Minibinder replacements against a ferredoxin

The target is a 4Fe-4S ferredoxin from Desulforapulum autotrophicum.

Target sequence: MQERRKLPTGVRGGGRSVNTMQKKLEIDLSECVLCDICVELCPHVFRKNDANYIELVESDSYPEEDINDIIRSCRGHCIEWIEET

Starting binder: GNKEKVKKVKKFFVKIIKVFKEKGVDKKIIKIAIKLFKNFLEDPNAEENADVYKRLAKKLAKKALPDKEAEQIEKEEVTDEEAEEEDEEILKEQ

Predicted starting complex, target first:
């Protein structure tokens, strides 16, 4: 029985799994009832633009728990996580 | 169980909206609180989502009130009588 010994890294058949199970936040403005709950409670994620519509704030990271709470409470169901892959 | 949670969340909403009106909180924030409360009352899954609405109401209270007052509301219990009296009046919004 051969013990598994440490080998140089960087050798993988089939290689790297692409870390692509990313999800993206999307807003369907046609369903939005403009209640402004999301803007008021998550201003780091949602803002009103000059046209008075909701849009996403650019960020390196989003607070998923807070966003999920907003999604669950949204009457228009206008906010969703979308898988990119 | 879950009915008790719904009752507690309802009481919490009633309390924070009443305090917001008494403290002269910005009308925009009071409107948001009332809309969130209406969403809770109309949610067919309110029992499952009770903690969601309570968390959102707590965030709103912390945004609108000094930290000491927001924490005090969280700890206080509203009686069943107070909650029942205020439902209809709060939802009308002056």
């Amino acid at each position: 029985m051969q013990e598994r010994r440490k080998l140089p890294t960087g050798v993988r058949g089939g290689g790297r799994s692409v870390n692509t199970m990313q999800k993206k936040l999307e807003i369907d403005l046609s369903e939005c009832v403009l209640c402004d709950i999301c803007v008021e409670l998550c201003p780091h994620v949602f803002r009103k633009n000059d046209a008075n519509y909701i849009e996403l704030v650019e960020s390196d990271s989003y607070p998923e728990e807070d966003i999920n709470d907003i999604i669950r409470s949204c009457r228009g169901h206008c906010i969703e996580w979308i898988e990119e892959t | 169980g879950n009915k008790e949670k719904v009752k507690k969340v309802k009481k919490f909403f009633v309390k924070i909206i009443k305090v917001f009106k008494e403290k002269g909180v910005d009308k925009k924030i009071i409107k948001i609180a009332i809309k969130l409360f209406k969403n809770f009352l109309e949610d067919p899954n309110a029992e499952e989502n009770a903690d969601v609405y309570k968390r959102l109401a707590k965030k709103l209270a912390k945004k609108a009130l000094p930290d000491k007052e927001a924490e005090q509301i969280e700890k206080e219990e509203v009686t069943d009588e107070e909650a029942e009296e205020e439902d209809e009046e709060i939802l009308k919004e002056q």

All structures and binding effects here are computed predictions, and none is measured.

Trial 1 makes E42D, Y53F and L56F in the starting binder. Glu42 forms a salt bridge with target Arg75, Tyr53 rests on target Ser73, and Leu56 lies against target Leu41 and Asp69. Predicted affinity decreases sharply. No reliable binding arrangement emerges. Phenylalanine may be too bulky at 56, though any of the replacements could be responsible.

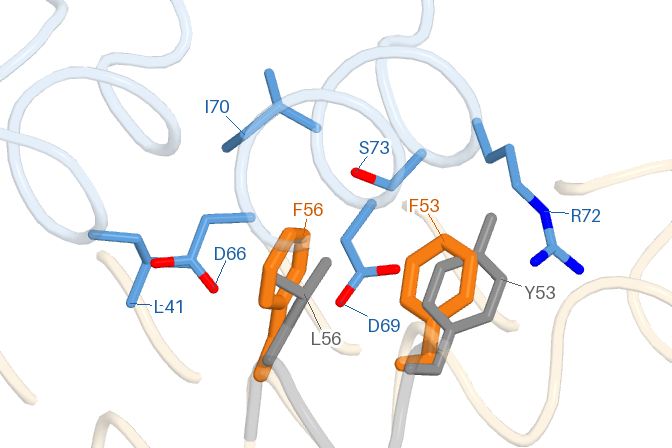
L56F and Y53F near target Leu41, Asp69 and Ser73, with old side chains gray, new ones orange and target residues blue. In every panel, a dashed line is a polar contact in that particular model; the text follows the consensus of the predictions, so the two can differ.

Trial 2 tries I29K, K31R, K35M and V52A. Ile29 grazes target Glu40, Lys31 has no stable partner, Lys35 touches target Cys35 and hydrogen-bonds to its backbone, and Val52 meets target Asp69 and Arg72. The variant is predicted to bind more tightly and becomes the running best. Binder Lys29 takes over the Glu40 salt bridge from Lys28, Met35 and Ala52 keep their predecessors' packing, and Leu56 reaches target Ile70. The smaller alanine may let helix 3 settle closer, but its contribution is not isolated.

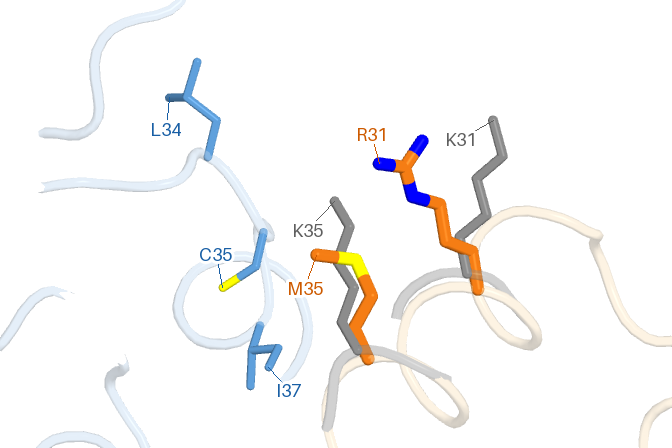
K35M and K31R near target Leu34, Cys35 and Ile37.

Trial 3 introduces N39W and R55K. Asn39 hydrogen-bonds to the backbone of target Ser73, and Arg55 pairs with target Asp69. The variant comes out behind in the prediction. The tryptophan spreads across target Val33, Cys35, Ile37 and Ser73 through Arg75, but the hydrogen bond and salt bridge disappear. Broader contact apparently does not make up for them.

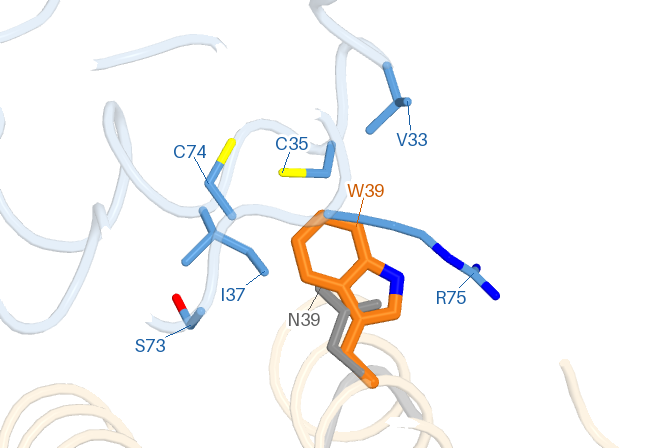
N39W with target Val33, Cys35, Ile37, Ser73, Cys74 and Arg75.

Trial 4 combines L36F, N49Q, L56F and L60Y. Leu36 touches target Ile37, Asn49 touches target Arg72, and Leu56 and Leu60 share target Leu41. The set is predicted to diminish binding greatly, leaving no dependable model of the complex. Three aromatic rings in place of leucines may overfill this hydrophobic patch.

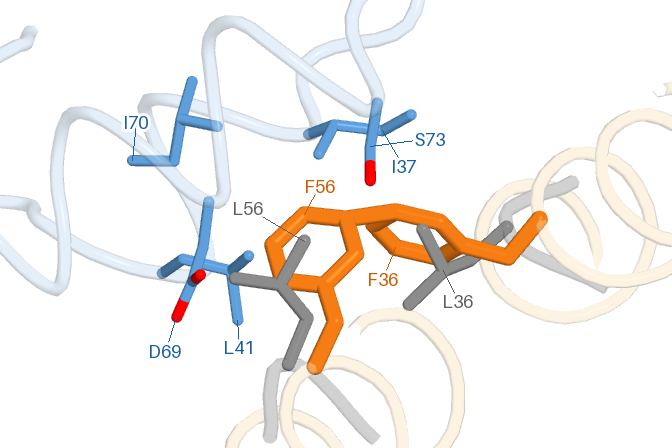
L56F and L36F near target Ile37, Leu41 and Ile70.

Trial 5 makes N2P, K18M and K63M. Only Lys63 contacts the target, lying against Glu40 and hydrogen-bonding to its backbone. Predicted affinity increases, and all three replacements enter the running best. Binder Met63 rests on target Leu41, Met35 reaches target Ile37, and Lys28 regains its salt bridge with Glu40. Methionine plausibly extends the greasy cover over Leu41.

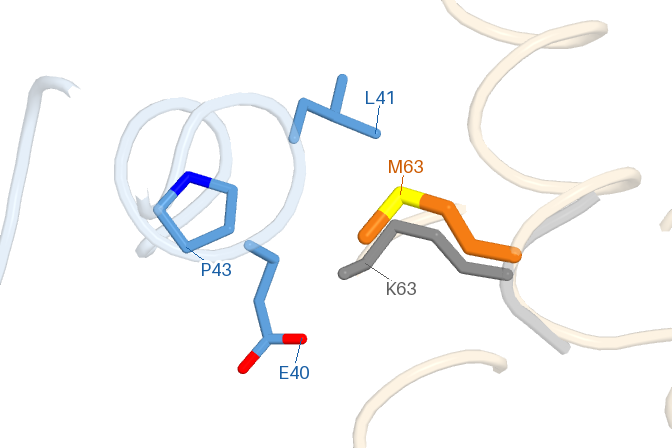
K63M beside target Glu40, Leu41 and Pro43.

Trial 6 tests K27E, R31K, Y53A and M63K. Lys27 and Arg31 have no steady partners, Tyr53 touches target Ser73, and Met63 covers target Leu41. The variant is predicted to bind more weakly. Lys63 returns to the backbone of target Glu40, binder Lys28 loses that glutamate, and Ala53 scarcely reaches Ser73. Lost packing at 53 and 63 is a likely cost.

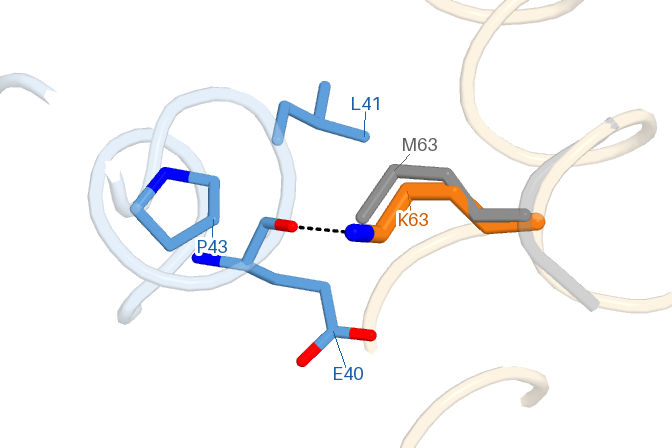
M63K beside target Glu40, Leu41 and Pro43.

Trial 7 applies K28R, N39D, A52K and M63H. The old residues meet, respectively, target Glu40, the Ser73 backbone, Asp69 and Arg72, and Leu41. This variant falls far behind in the prediction. Arg28 keeps its salt bridge and His63 hydrogen-bonds to the Leu41 backbone. Asp39 trades Ser73 for a salt bridge with target Arg75, which binder Glu42 loses. Lys52 leaves Arg72, perhaps repelled by its like charge.

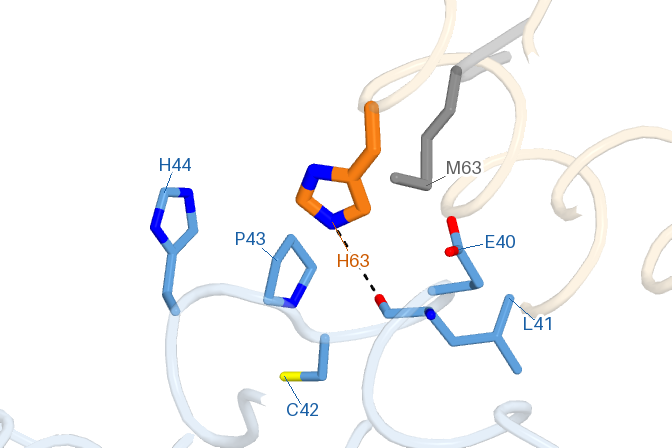
M63H with target Glu40, Leu41, Cys42, Pro43 and His44.

Trial 8 makes E22K, R31K, Y53A and K58R. Of the old residues, only Tyr53 steadily touches the target, at Ser73. Predicted affinity drops steeply. Ala53 loses that contact, binder Met35 leaves target Ile37, and the salt bridge from binder Glu42 to target Arg75 breaks. Removing the ring may loosen the surrounding interface.

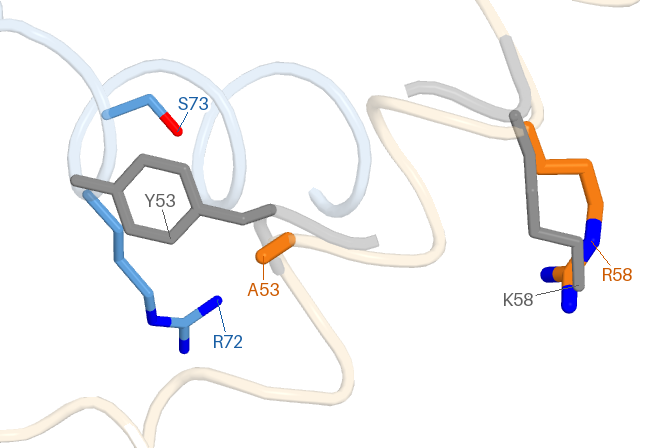
Y53A and K58R with target Arg72 and Ser73.

Trial 9 groups K7M, K27E, Y53A and D67P. Again Tyr53, on target Ser73, is the only interface residue involved. The variant is predicted to bind much more weakly. Ala53 only brushes the serine. Three setbacks sharing Y53A suggest that the tyrosine matters, although proline in helix 4 could also disturb the fold.

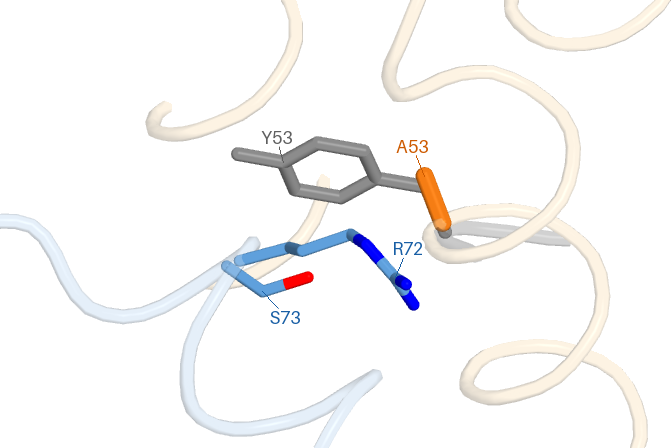
Y53A with target Arg72 and Ser73.

Trial 10 alters helix 3 with A52G, R55S and L56Y. Ala52 touches target Asp69 and Arg72, Arg55 pairs with target Glu65 and Asp69, and Leu56 contacts target Leu41, Asp69 and Ile70. Together they are predicted to diminish binding severely, and the binder's placement becomes uncertain. Glycine may weaken the helix, serine cannot form salt bridges, and tyrosine may crowd the leucine's site.

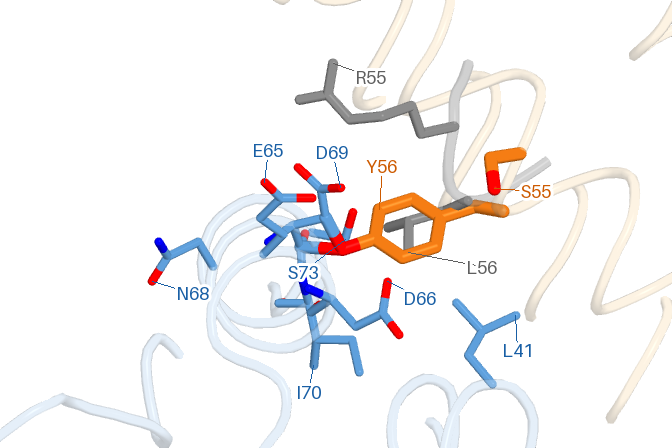
L56Y and R55S near target Leu41, Glu65, Asp69 and Ile70.

Trial 11 tries N39A, E42Q and Y53F. Asn39 and Tyr53 engage target Ser73, while Glu42 pairs with target Arg75. Predicted affinity decreases. Phe53 stays on Ser73, but Ala39 gives up the backbone hydrogen bond and rests on Arg75, and Gln42 makes only a neutral hydrogen bond to that arginine. Weaker polar anchoring is a reasonable explanation.

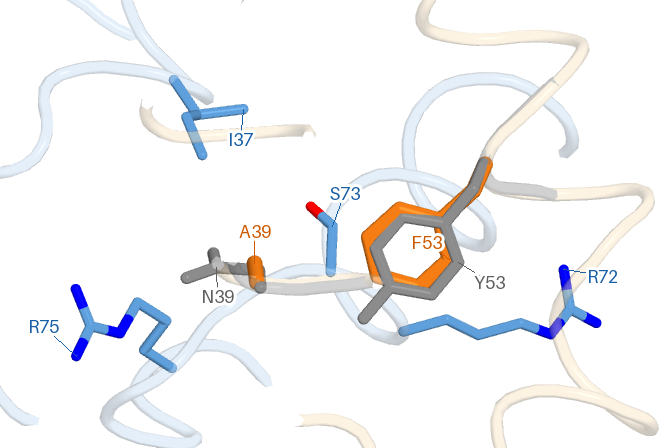
N39A and Y53F near target Ile37, Arg72, Ser73 and Arg75.

Trial 12 pairs F13L with I32T. Phe13 lies outside the interface, and Ile32 sits against target Asp36, Ile37 and Glu40. The pair is predicted to boost binding and is carried into the running best. Thr32 touches target Ile37, Glu40 and Leu41, while binder Arg31 now hydrogen-bonds to the backbone of target Leu34 and Cys35. The smaller, polar threonine may suit these acidic surroundings and let Arg31 approach, though F13L could contribute through the fold.

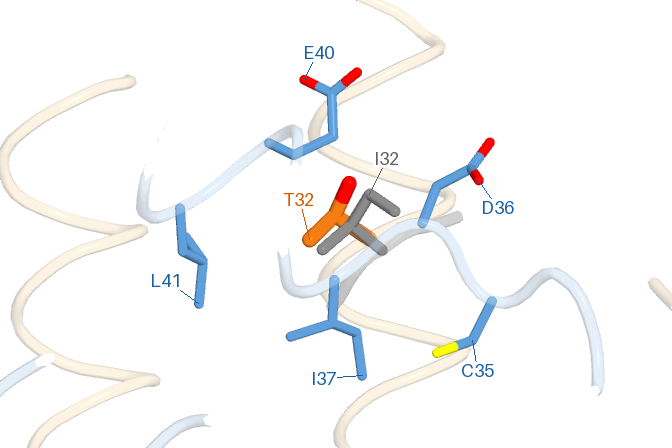
I32T with target Cys35, Asp36, Ile37, Glu40 and Leu41.

Trial 13 makes K28S and L91I. Lys28 leans on target Glu40, and Leu91 has no lasting target contact. Predicted affinity is essentially unchanged, and the running best stays. Ser28 hardly reaches Glu40, suggesting that this contact contributes little.

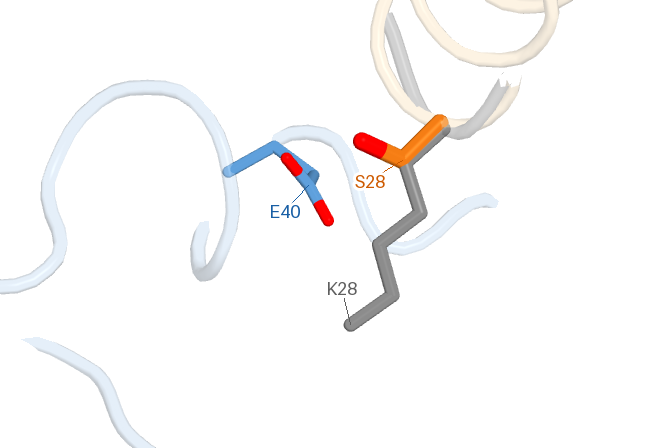
K28S beside target Glu40.

Trial 14 introduces M35F, N39T, L56Y and K59Y. Met35 covers target Cys35 and Ile37, Asn39 engages target Ser73 and Arg75, Leu56 and Lys59 share target Leu41, and Lys59 also pairs with target Asp66. The variant comes out far behind in the prediction, with no trustworthy docking. Crowding by rings and loss of the lysine's charge are both plausible causes.

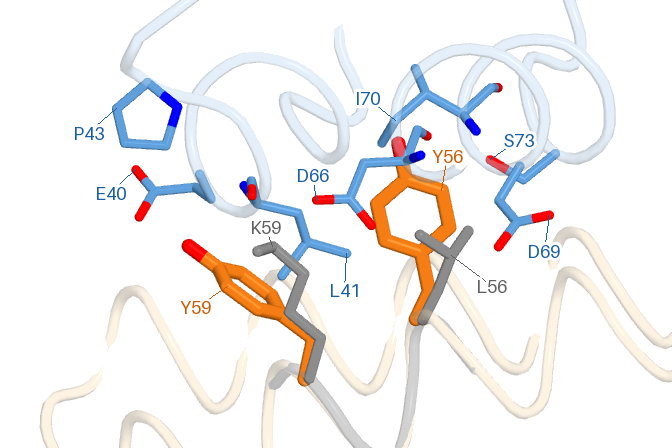
L56Y and K59Y near target Leu41, Asp66 and Ile70, with the variant superimposed on the earlier design's pose.

Trial 15 tests M35L and N39S. Met35 lies on target Cys35 and Ile37, and Asn39 bonds to the target's Ser73 backbone and touches Arg75. Much weaker binding is predicted. Both new residues keep those contacts, so their own interactions do not explain the drop. Binder Arg31 loses its backbone hydrogen bonds and Thr32 leaves Ile37, hinting that helix 2 shifts.

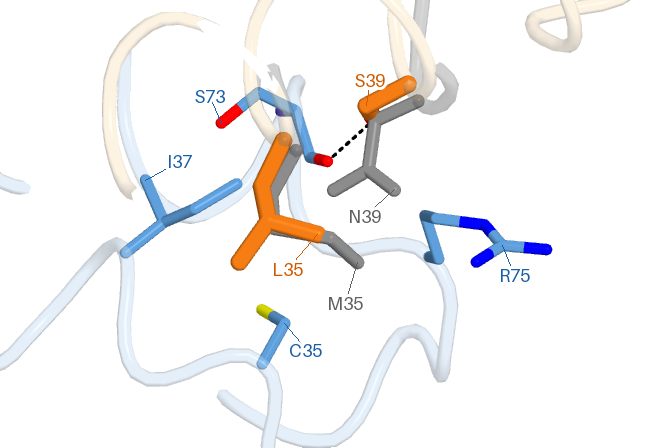
N39S and M35L with target Cys35, Ile37, Ser73 and Arg75.

Trial 16 combines R31N, T32F, A52R and R55K. Arg31 holds the backbone of target Leu34 and Cys35 and pairs with target Asp36. Thr32 meets target Ile37, Glu40 and Leu41, while Ala52 and Arg55 share target Asp69. Predicted affinity decreases greatly, and no convincing complex forms. Asparagine probably lacks the reach needed at 31, and large residues at 32 and 52 may hold the proteins apart.

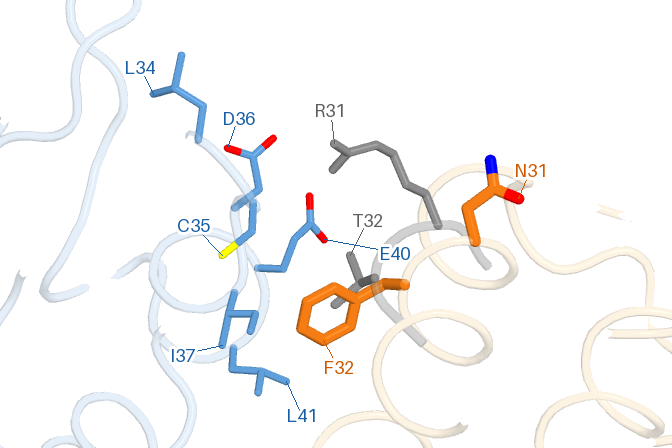
T32F and R31N near target Leu34, Cys35, Asp36, Ile37 and Glu40.

Trial 17 applies R31I, M35A, L36E and A52R. Arg31 grips the target loop from Leu34 to Asp36, Met35 and Leu36 share target Ile37, and Ala52 meets target Asp69 and Arg72. The variant is predicted to bind far more weakly. Glu36 and Arg52 gain hydrogen bonds to target Ser73, but Ile31 and Ala35 leave Cys35, binder Tyr53 leaves Ser73, and binder Leu56 leaves target Ile70. The new bonds apparently cannot repay the lost loop contacts and packing.

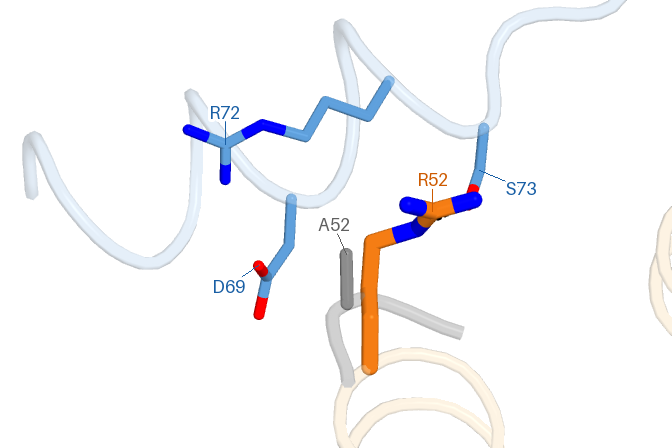
A52R with target Asp69, Arg72 and Ser73.

The overall best comes from trial 12 and is predicted to bind far more tightly than the start. It carries N2P, F13L, K18M, I29K, K31R, I32T, K35M, V52A and K63M.

Final binder: GPKEKVKKVKKFLVKIIMVFKEKGVDKKKIRTAIMLFKNFLEDPNAEENADAYKRLAKKLAKMALPDKEAEQIEKEEVTDEEAEEEDEEILKEQ

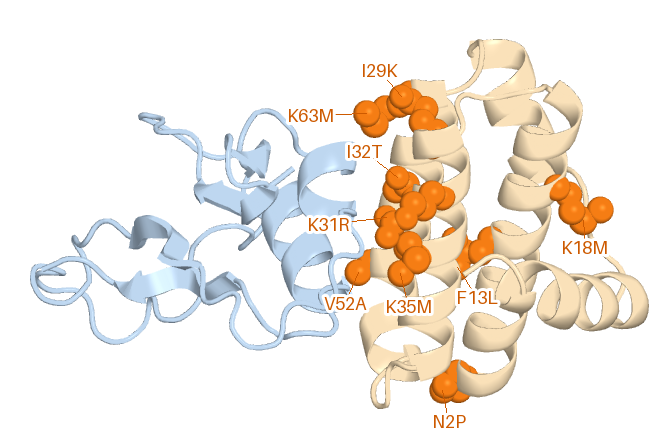
The whole final complex, with the target pale blue, the binder pale orange and side chains that differ from the start as orange spheres.

The predictions favor flexible or aliphatic side chains over target Ile37, Leu41 and Ile70, supplied by binder Met35, Leu36, Leu56, Leu60 and Met63 on helices 2 and 3. They favor small residues at binder positions 32 and 52, namely threonine and alanine, and keeping Tyr53 against target Ser73. Around this center, binder Arg31 holds the target loop from Leu34 to Asp36, binder Asn39 bonds to the Ser73 backbone, and binder Arg55 and Lys59 complement target Asp69 and Asp66. Binder position 28 appears tolerant.

The predictions disfavor aromatic rings at binder position 56, long positive side chains at 52, alanine at 53, and every tested substitute for Asn39. Since replacements always come in groups, these preferences are inferences from recurring patterns.